Q: The target is 5-carboxymethyl-2-hydroxymuconate isomerase from the SAR116 cluster: MPHTDIKYTSDLEIDIKALMLAIESIILDLDPTAGVCKSRAMKIDEYHHSHINTELRMYATKERDIELINQLTTRVDQKTKSLMRSAAHVTVKLDFTPLPYLTGFFDPSDSN

The starting nanobody, numbered sequentially along its chain, is: EVQLVESGGGLVQAGGSLRLSCVASGISTFPPQYAWYRQPPGNERDWVATILYDRTKYADSVKGRFTVSRDNAKNTLYLQMNSLEPEDTATYYCWDPEREIWGQGTLVTVSS

Modelled complex:
Amino acid sequence: MPHTDIKYTSDLEIDIKALMLAIESIILDLDPTAGVCKSRAMKIDEYHHSHINTELRMYATKERDIELINQLTTRVDQKTKSLMRSAAHVTVKLDFTPLPYLTGFFDPSDSN
Amino acid sequence: EVQLVESGGGLVQAGGSLRLSCVASGISTFPPQYAWYRQPPGNERDWVATILYDRTKYADSVKGRFTVSRDNAKNTLYLQMNSLEPEDTATYYCWDPEREIWGQGTLVTVSS
Repeated sequence: MPHTDIKYTSDLEIDIKALMLAIESIILDLDPTAGVCKSRAMKIDEYHHSHINTELRMYATKERDIELINQLTTRVDQKTKSLMRSAAHVTVKLDFTPLPYLTGFFDPSDSN
Repeated sequence: EVQLVESGGGLVQAGGSLRLSCVASGISTFPPQYAWYRQPPGNERDWVATILYDRTKYADSVKGRFTVSRDNAKNTLYLQMNSLEPEDTATYYCWDPEREIWGQGTLVTVSS
């Protein structure tokens, strides 16, 4: 159940949907137990210095060690830069969600 | 209520094959992701395989021998297990990570 939050300055011409899909794919490749990643992006009109900031949030688990963290952030950074057409600051951060944490899928049409 | 029910377990000789099924009931929306786990006797539950839409991932110990698939019309997840080894002996569970529900498990015993 990872979450991806992207904030990027409005001067950047970037295919943000392609970036979101790529991030979800990278997460699955590195941690096939991760569950469906939910992504959102905010285009920022009032800013100082051109930038794109990607924050990943997920549970801490034994499998999500420093090596996975480094590969995940590195691959997201590389993919972000591959989609950029102009100079900007790039930041990728991974945060672990503290417990307790309640998440799930709700469908009002499911049998009770 | 939403339920997952595994079946197809049994006793098989090393080198043999089994096909496990997991039937989901009480759902209106077929989830994009399912997983198979297994719990060997006296050990913790280990991840085996994940299917997310049409993408599949496998634990190294089962790559090339196991295949996960799904039939959305029947709300059924499958695990085809070929070239079984005694180390594959475990109770096998299906997992819906979005609803966070487990099946009851089906026992697979691989004899030498």

A: All structures and binding changes here are computed predictions, not measurements.

Q: What comes of mutating the nanobody's lysine 57 to arginine and glutamate 98 to phenylalanine? Lys57, in CDR2, touches target Leu28 and Pro32 and forms a salt bridge with Asp29. Glu98, in CDR3, contacts target Val36 and Phe105 and pairs with Lys38.

A: The mutant is a far poorer predicted binder, with no reliable placement on the target. An aromatic ring may suit position 98 badly, though the mutations cannot be separated. The starting sequence remains the working design.

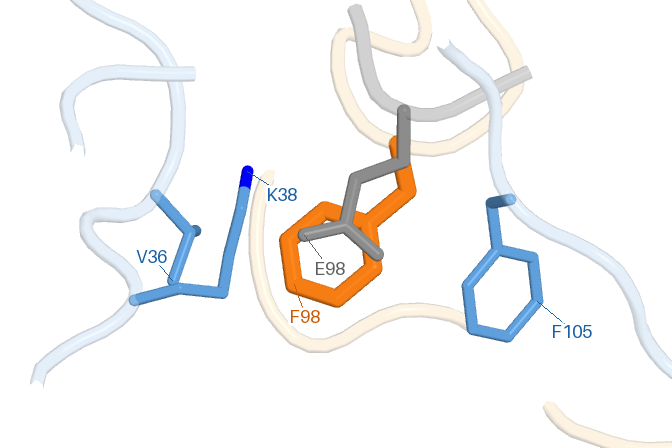
Glutamate 98 to phenylalanine near target Val36, Lys38 and Phe105, with the old side chain gray, the new one orange and target residues blue. Only one of the repeated predictions is pictured each time, with dashes for its possible hydrogen bonds; the text counts only contacts that most of the models share.

Q: Suppose lysine 57 to arginine comes with leucine 52 to phenylalanine instead? Leu52, also in CDR2, rests against target Leu28.

A: That is predicted to boost binding greatly, and both mutations enter the working design. Phe52 spans Leu21, Glu24 and Leu28 on a target helix. Arg57 keeps lysine's contacts and adds a hydrogen bond to the backbone of target Ser25. Covering more of the helix's hydrophobic face probably helps, although either mutation could contribute.

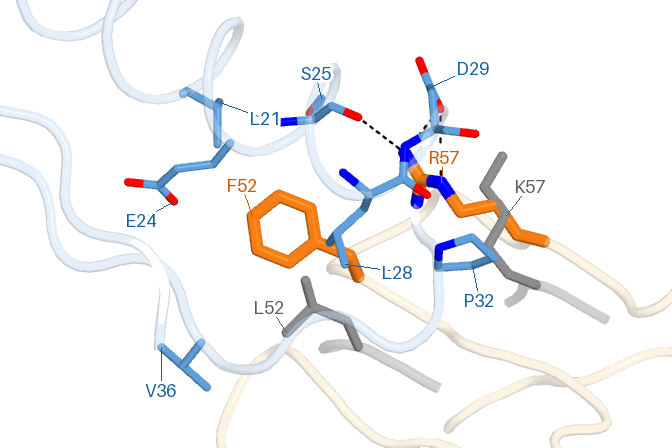
Leucine 52 to phenylalanine and lysine 57 to arginine beside target Leu21, Glu24, Ser25, Leu28 and Asp29.

Q: How about arginine 55 to threonine with glutamate 100 to arginine? Arg55 in CDR2 lies against target Ser25, while Glu100 in CDR3 grazes target Met1.

A: The pair is predicted to destabilize the complex severely. Thr55 makes no lasting contact, and Arg100 only brushes target Thr103. Binder Phe52 also loses target Leu21, and Gln33 loses target Leu28, suggesting a looser hold on the helix.

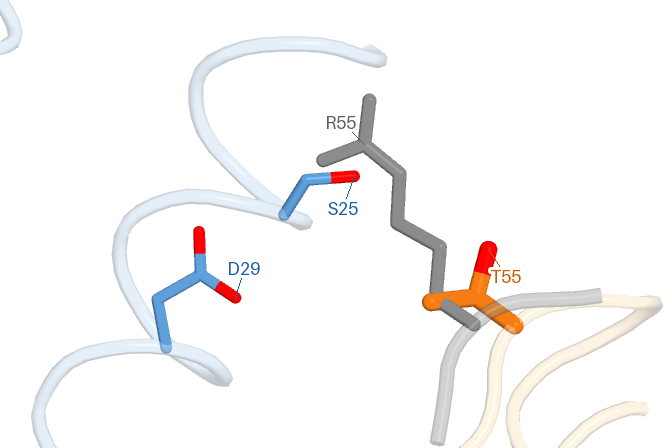
Arginine 55 to threonine near target Ser25 and Asp29.

Q: And serine 28 to arginine with glutamate 98 to leucine? The binder's Ser28, in CDR1, contacts target Ser109 and hydrogen-bonds to Asp107 and Asp110. Glu98 now touches only target Phe105.

A: This mutant is predicted to bind more weakly. Arg28 loses the bond to target Asp107, though binder Thr29 gains one. Leu98 reaches target Val36, while binder Pro97 leaves it. These exchanges don't clearly explain the decline.

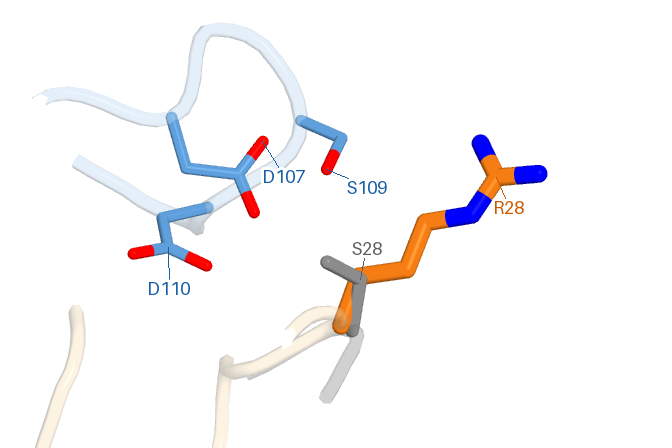
Serine 28 to arginine beside target Asp107, Ser109 and Asp110.

Q: What about glycine 26 to asparagine with glutamate 98 to arginine? Gly26, in CDR1, shares a backbone hydrogen bond with target Ser111, and Glu98 leans on target Phe105.

A: These are predicted to stabilize the complex, and both join the working design. Asn26 has no persistent contact, Arg98 stays against target Phe105, and binder Arg99 gains a salt bridge to target Asp107. A more positive CDR3 plausibly suits this acidic stretch of the target, but neither mutation is tested alone.

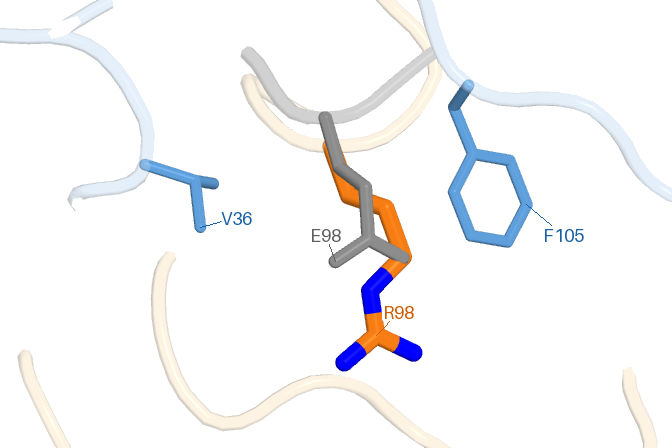
Glutamate 98 to arginine near target Val36 and Phe105.

Q: What happens with threonine 50 to isoleucine and arginine 57 to alanine? Thr50, in CDR2, hydrogen-bonds to the backbone of target Pro32. Arg57 touches that proline and pairs with target Asp29.

A: Predicted binding diminishes sharply, and no dependable bound structure emerges. Isoleucine lacks threonine's hydroxyl and alanine has little reach, so the pair may remove two neighboring supports.

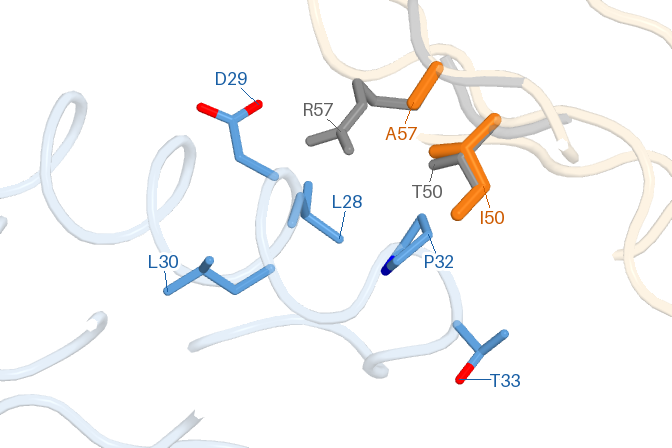
Threonine 50 to isoleucine and arginine 57 to alanine, overlaid on the working design's pose near target Asp29 and Pro32.

Q: Consider phenylalanine 52 to glutamate with arginine 98 to tyrosine. Phe52 covers target Leu21, Glu24 and Leu28, and Arg98 meets target Phe105.

A: The result is a much poorer predicted binder, whose position on the target is uncertain. A carboxylate is probably unwelcome between two leucines and beside Glu24, and Tyr98 may add to the cost.

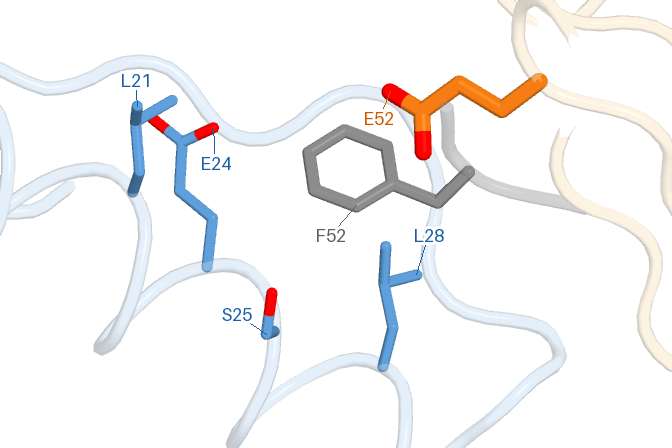
Phenylalanine 52 to glutamate beside target Leu21, Glu24 and Leu28.

Q: What of tyrosine 53 to alanine with arginine 57 to tyrosine? Tyr53, in CDR2, touches target Leu21, while Arg57 contacts target Asp29 and Pro32.

A: They are predicted to diminish binding. Ala53 falls out of contact. Tyr57 lies against target Leu28, Asp29 and Pro32, replacing the salt bridge with a hydrogen bond. Since position 57 stays well engaged, uncovering target Leu21 may be the larger loss.

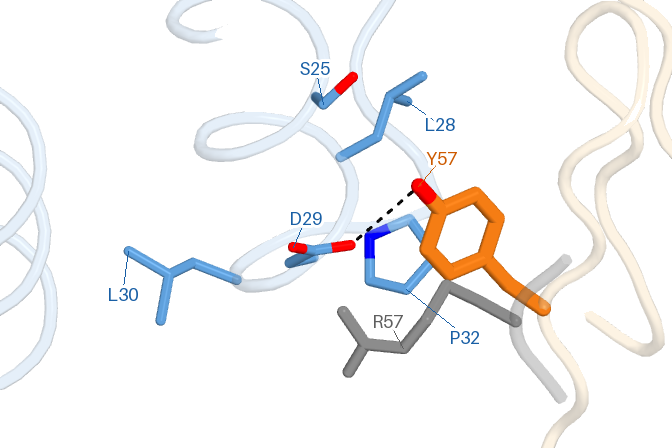
Arginine 57 to tyrosine near target Leu28, Asp29 and Pro32.

Q: How do threonine 50 to tryptophan and phenylalanine 52 to histidine fare? The old residues hold the target's Pro32 backbone and its Leu21, Glu24 and Leu28 patch, respectively.

A: The mutant is predicted to bind far more weakly and finds no convincing pose. Tryptophan may crowd the space that threonine's small hydroxyl group occupies, and histidine is a more polar partner for the leucines.

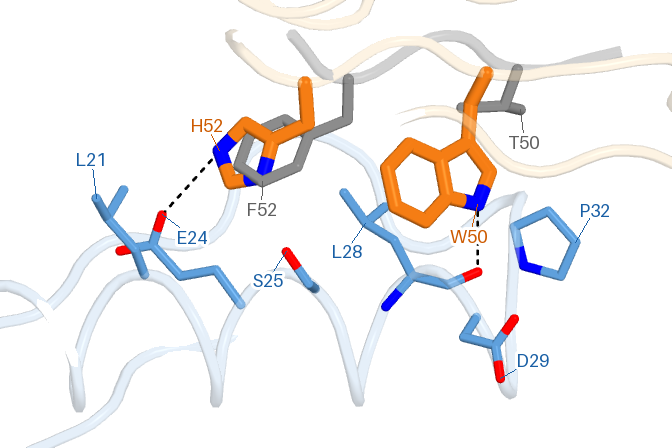
Threonine 50 to tryptophan and phenylalanine 52 to histidine near target Leu21, Glu24, Leu28 and Pro32.

Q: And threonine 50 to leucine with arginine 99 to isoleucine? Thr50 bonds to target Pro32, while Arg99 touches target Phe105 and pairs with Asp107.

A: This is predicted to destabilize the complex greatly, leaving no trustworthy contacts to inspect. Neither new side chain can form a hydrogen bond or salt bridge, which may explain the loss.

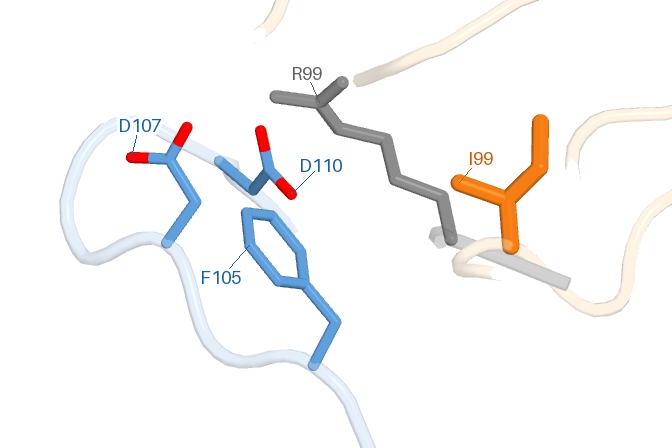
Arginine 99 to isoleucine, overlaid on the working design's pose near target Phe105, Asp107 and Asp110.

Q: What if arginine 57 goes back to lysine, alongside arginine 98 to leucine? Arg57 meets target Asp29 and Pro32, and Arg98 meets target Phe105.

A: Predicted binding diminishes steeply. Lys57 keeps the salt bridge and touches target Leu28 rather than Pro32. Leu98 contacts target Val36 and Phe105, but binder Arg99 loses its bridge to target Asp107. Position 98's charge may matter, though the contacts don't account for so large a drop.

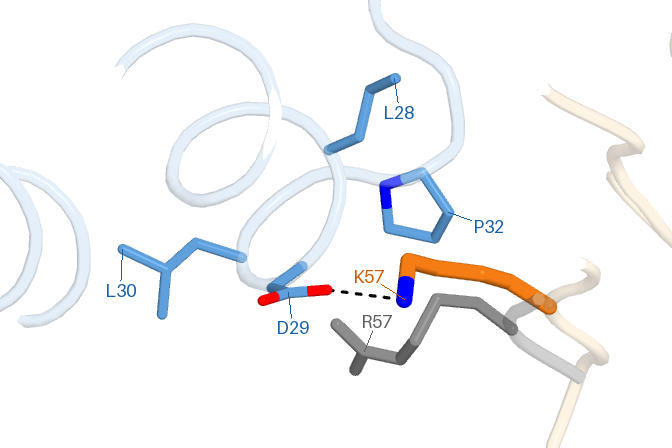
Arginine 57 to lysine beside target Leu28, Asp29 and Pro32.

Q: How about arginine 57 to leucine with arginine 99 to isoleucine? These arginines form the salt bridges to target Asp29 and Asp107.

A: The mutant is a poorer predicted binder. Both bridges disappear, yet Leu57 nestles against target Leu28, Asp29 and Pro32, and Ile99 retains target Phe105. That packing may partly compensate. Because Ile99 permits a defined complex here, Leu50 looks the likelier cause of the lost pose in their earlier pairing.

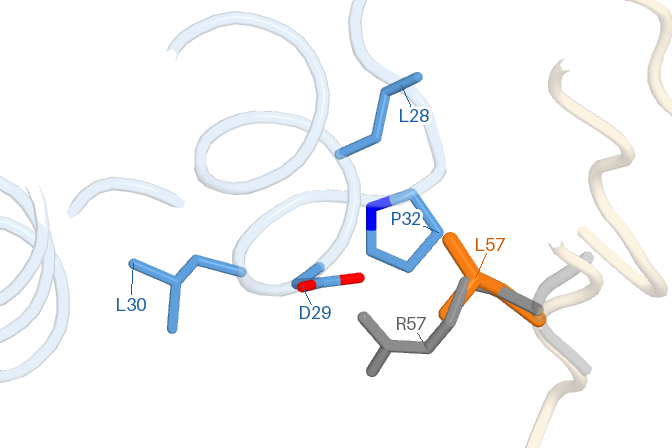
Arginine 57 to leucine beside target Leu28, Asp29 and Pro32.

Q: What follows from glutamine 33 to phenylalanine with glutamate 100 to phenylalanine? Gln33, in CDR1, touches target Leu28 and hydrogen-bonds to the Ala34 backbone. Glu100 skims target Met1.

A: Much weaker binding is predicted, with no settled arrangement of the chains. Phenylalanine cannot replace glutamine's hydrogen bond, a plausible cause, but Phe100 could also interfere.

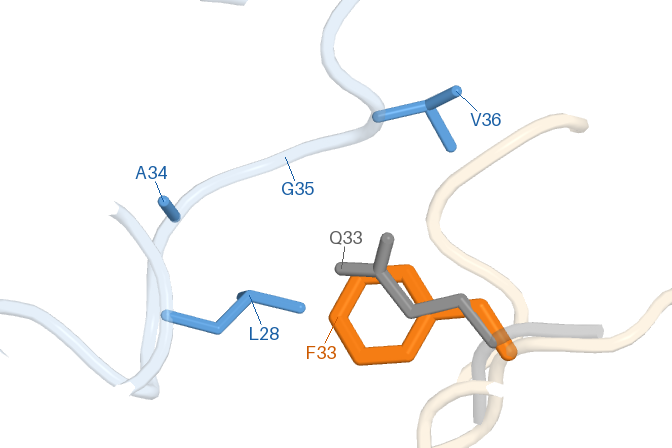
Glutamine 33 to phenylalanine, overlaid on the working design's pose near target Leu28, Ala34, Gly35 and Val36.

Q: Take phenylalanine 52 to tryptophan with arginine 98 to serine. The old side chains rest on the target's Leu21, Glu24 and Leu28 patch and its Phe105, respectively.

A: Together they are predicted to destabilize the complex substantially. Trp52 contacts target Ser25 and Leu28 but misses Leu21 and Glu24, and binder Tyr53 loses Leu21 too. Ser98 makes only glancing contacts. The larger ring seems to fit the helix less well, while serine is probably too short for Phe105.

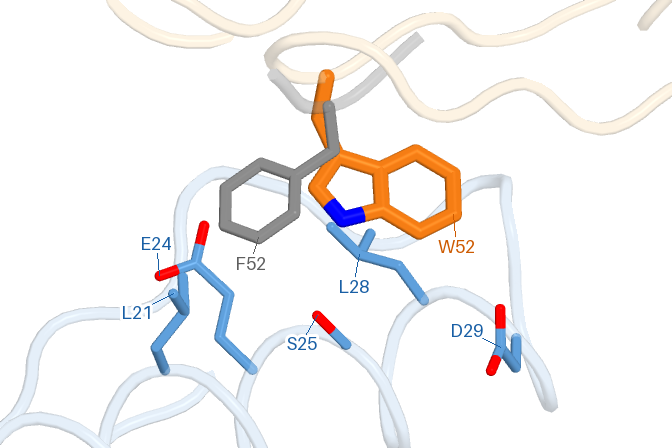
Phenylalanine 52 to tryptophan near target Leu21, Glu24, Ser25 and Leu28.

Q: What about arginine 98 to tyrosine with glutamate 100 to leucine? Arg98 lies on target Phe105, and Glu100 is only just within reach of target Met1.

A: This is a far poorer predicted binder. Tyr98 contacts target Val36 and Phe105, with a backbone hydrogen bond to the latter, and Leu100 settles against target Met1. However, binder Phe52 loses target Glu24 and Tyr53 loses target Leu21. The gains in CDR3 may come at the expense of CDR2's fit.

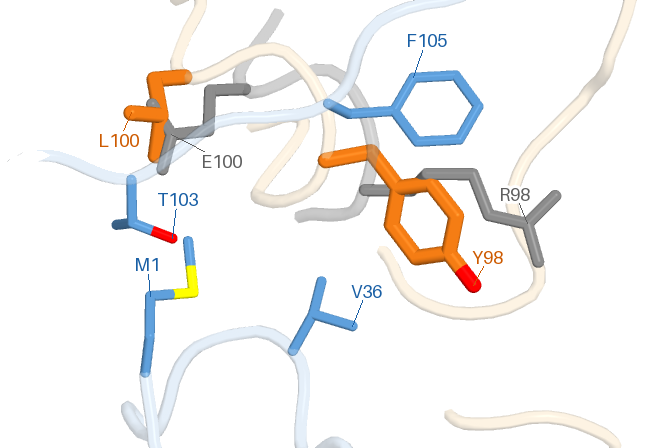
Arginine 98 to tyrosine and glutamate 100 to leucine near target Met1, Val36 and Phe105.

Q: And glutamine 33 to threonine with arginine 99 to alanine? Gln33 engages target Leu28 and Ala34, and Arg99 engages target Phe105 and Asp107.

A: They are predicted to diminish binding drastically, and the binding mode is unresolved. Threonine is polar but may be too short to reach the Ala34 backbone. Alanine's share of the loss is unclear.

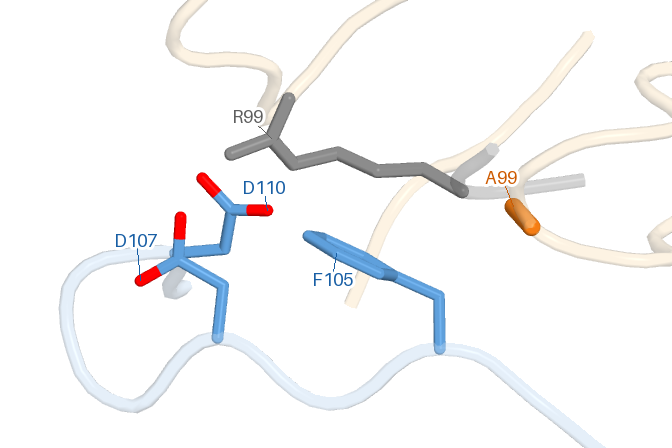
Arginine 99 to alanine, overlaid on the working design's pose near target Phe105, Asp107 and Asp110.

Q: What about arginine 57 to phenylalanine with arginine 99 to serine? Arg57 contacts target Asp29 and Pro32, and Arg99 contacts target Phe105 and Asp107.

A: Predicted binding is essentially unchanged, and the working design stays as it is. Phe57 lies against target Leu28 and Asp29, while Ser99 has no stable contact. Both salt bridges are evidently dispensable in this combination, perhaps because aromatic packing on the helix compensates.

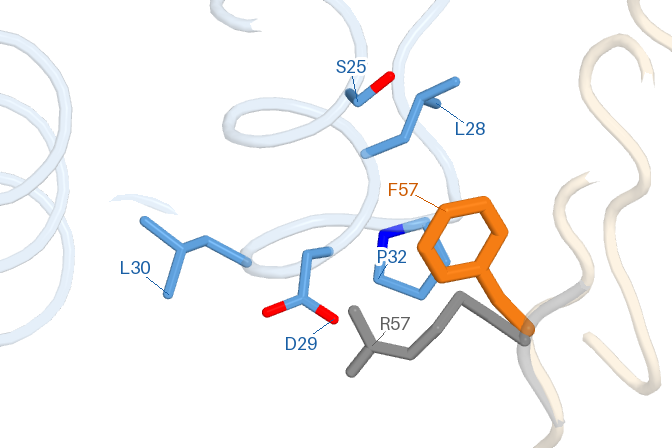
Arginine 57 to phenylalanine beside target Leu28, Asp29 and Pro32.

Q: Which design comes out best overall?

A: The one with glycine 26 to asparagine, leucine 52 to phenylalanine, lysine 57 to arginine and glutamate 98 to arginine. It is predicted to bind far more tightly than the start, with moderate confidence in its interface.

Its sequence is: EVQLVESGGGLVQAGGSLRLSCVASNISTFPPQYAWYRQPPGNERDWVATIFYDRTRYADSVKGRFTVSRDNAKNTLYLQMNSLEPEDTATYYCWDPRREIWGQGTLVTVSS

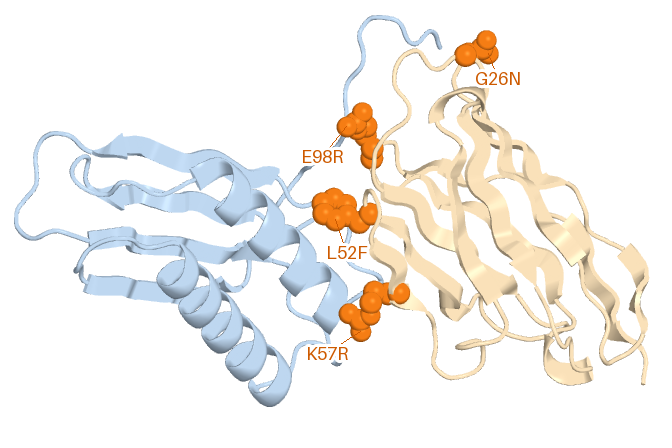
The final complex, with the target pale blue, the binder pale orange and side chains differing from the start as orange spheres.

Q: What does this target want from a binder?

A: The predictions favor hydrophobic cover for the target's helix at Leu21 and Leu28, supplied by binder Phe52 and Tyr53. Along the adjoining target loop, they favor Thr50 and Gln33 hydrogen-bonding to the backbone of Pro32 and Ala34. Binder Trp47 rests on target Pro32 and Thr33, and Pro97 on Val36, though neither is varied.

Position 57 appears to need a substantial side chain near target Asp29, with arginine or possibly phenylalanine serving. Arginine is the favored choice at 98, against target Phe105, whereas Arg99 and its bridge to target Asp107 seem more replaceable.

The predictions discourage glutamate, histidine or tryptophan at 52, larger hydrophobic residues at 50, replacing Gln33, shortening Tyr53 or Arg55, and leucine, serine or aromatic rings at 98. Since every mutant carries two mutations, these preferences are inferences from pairs.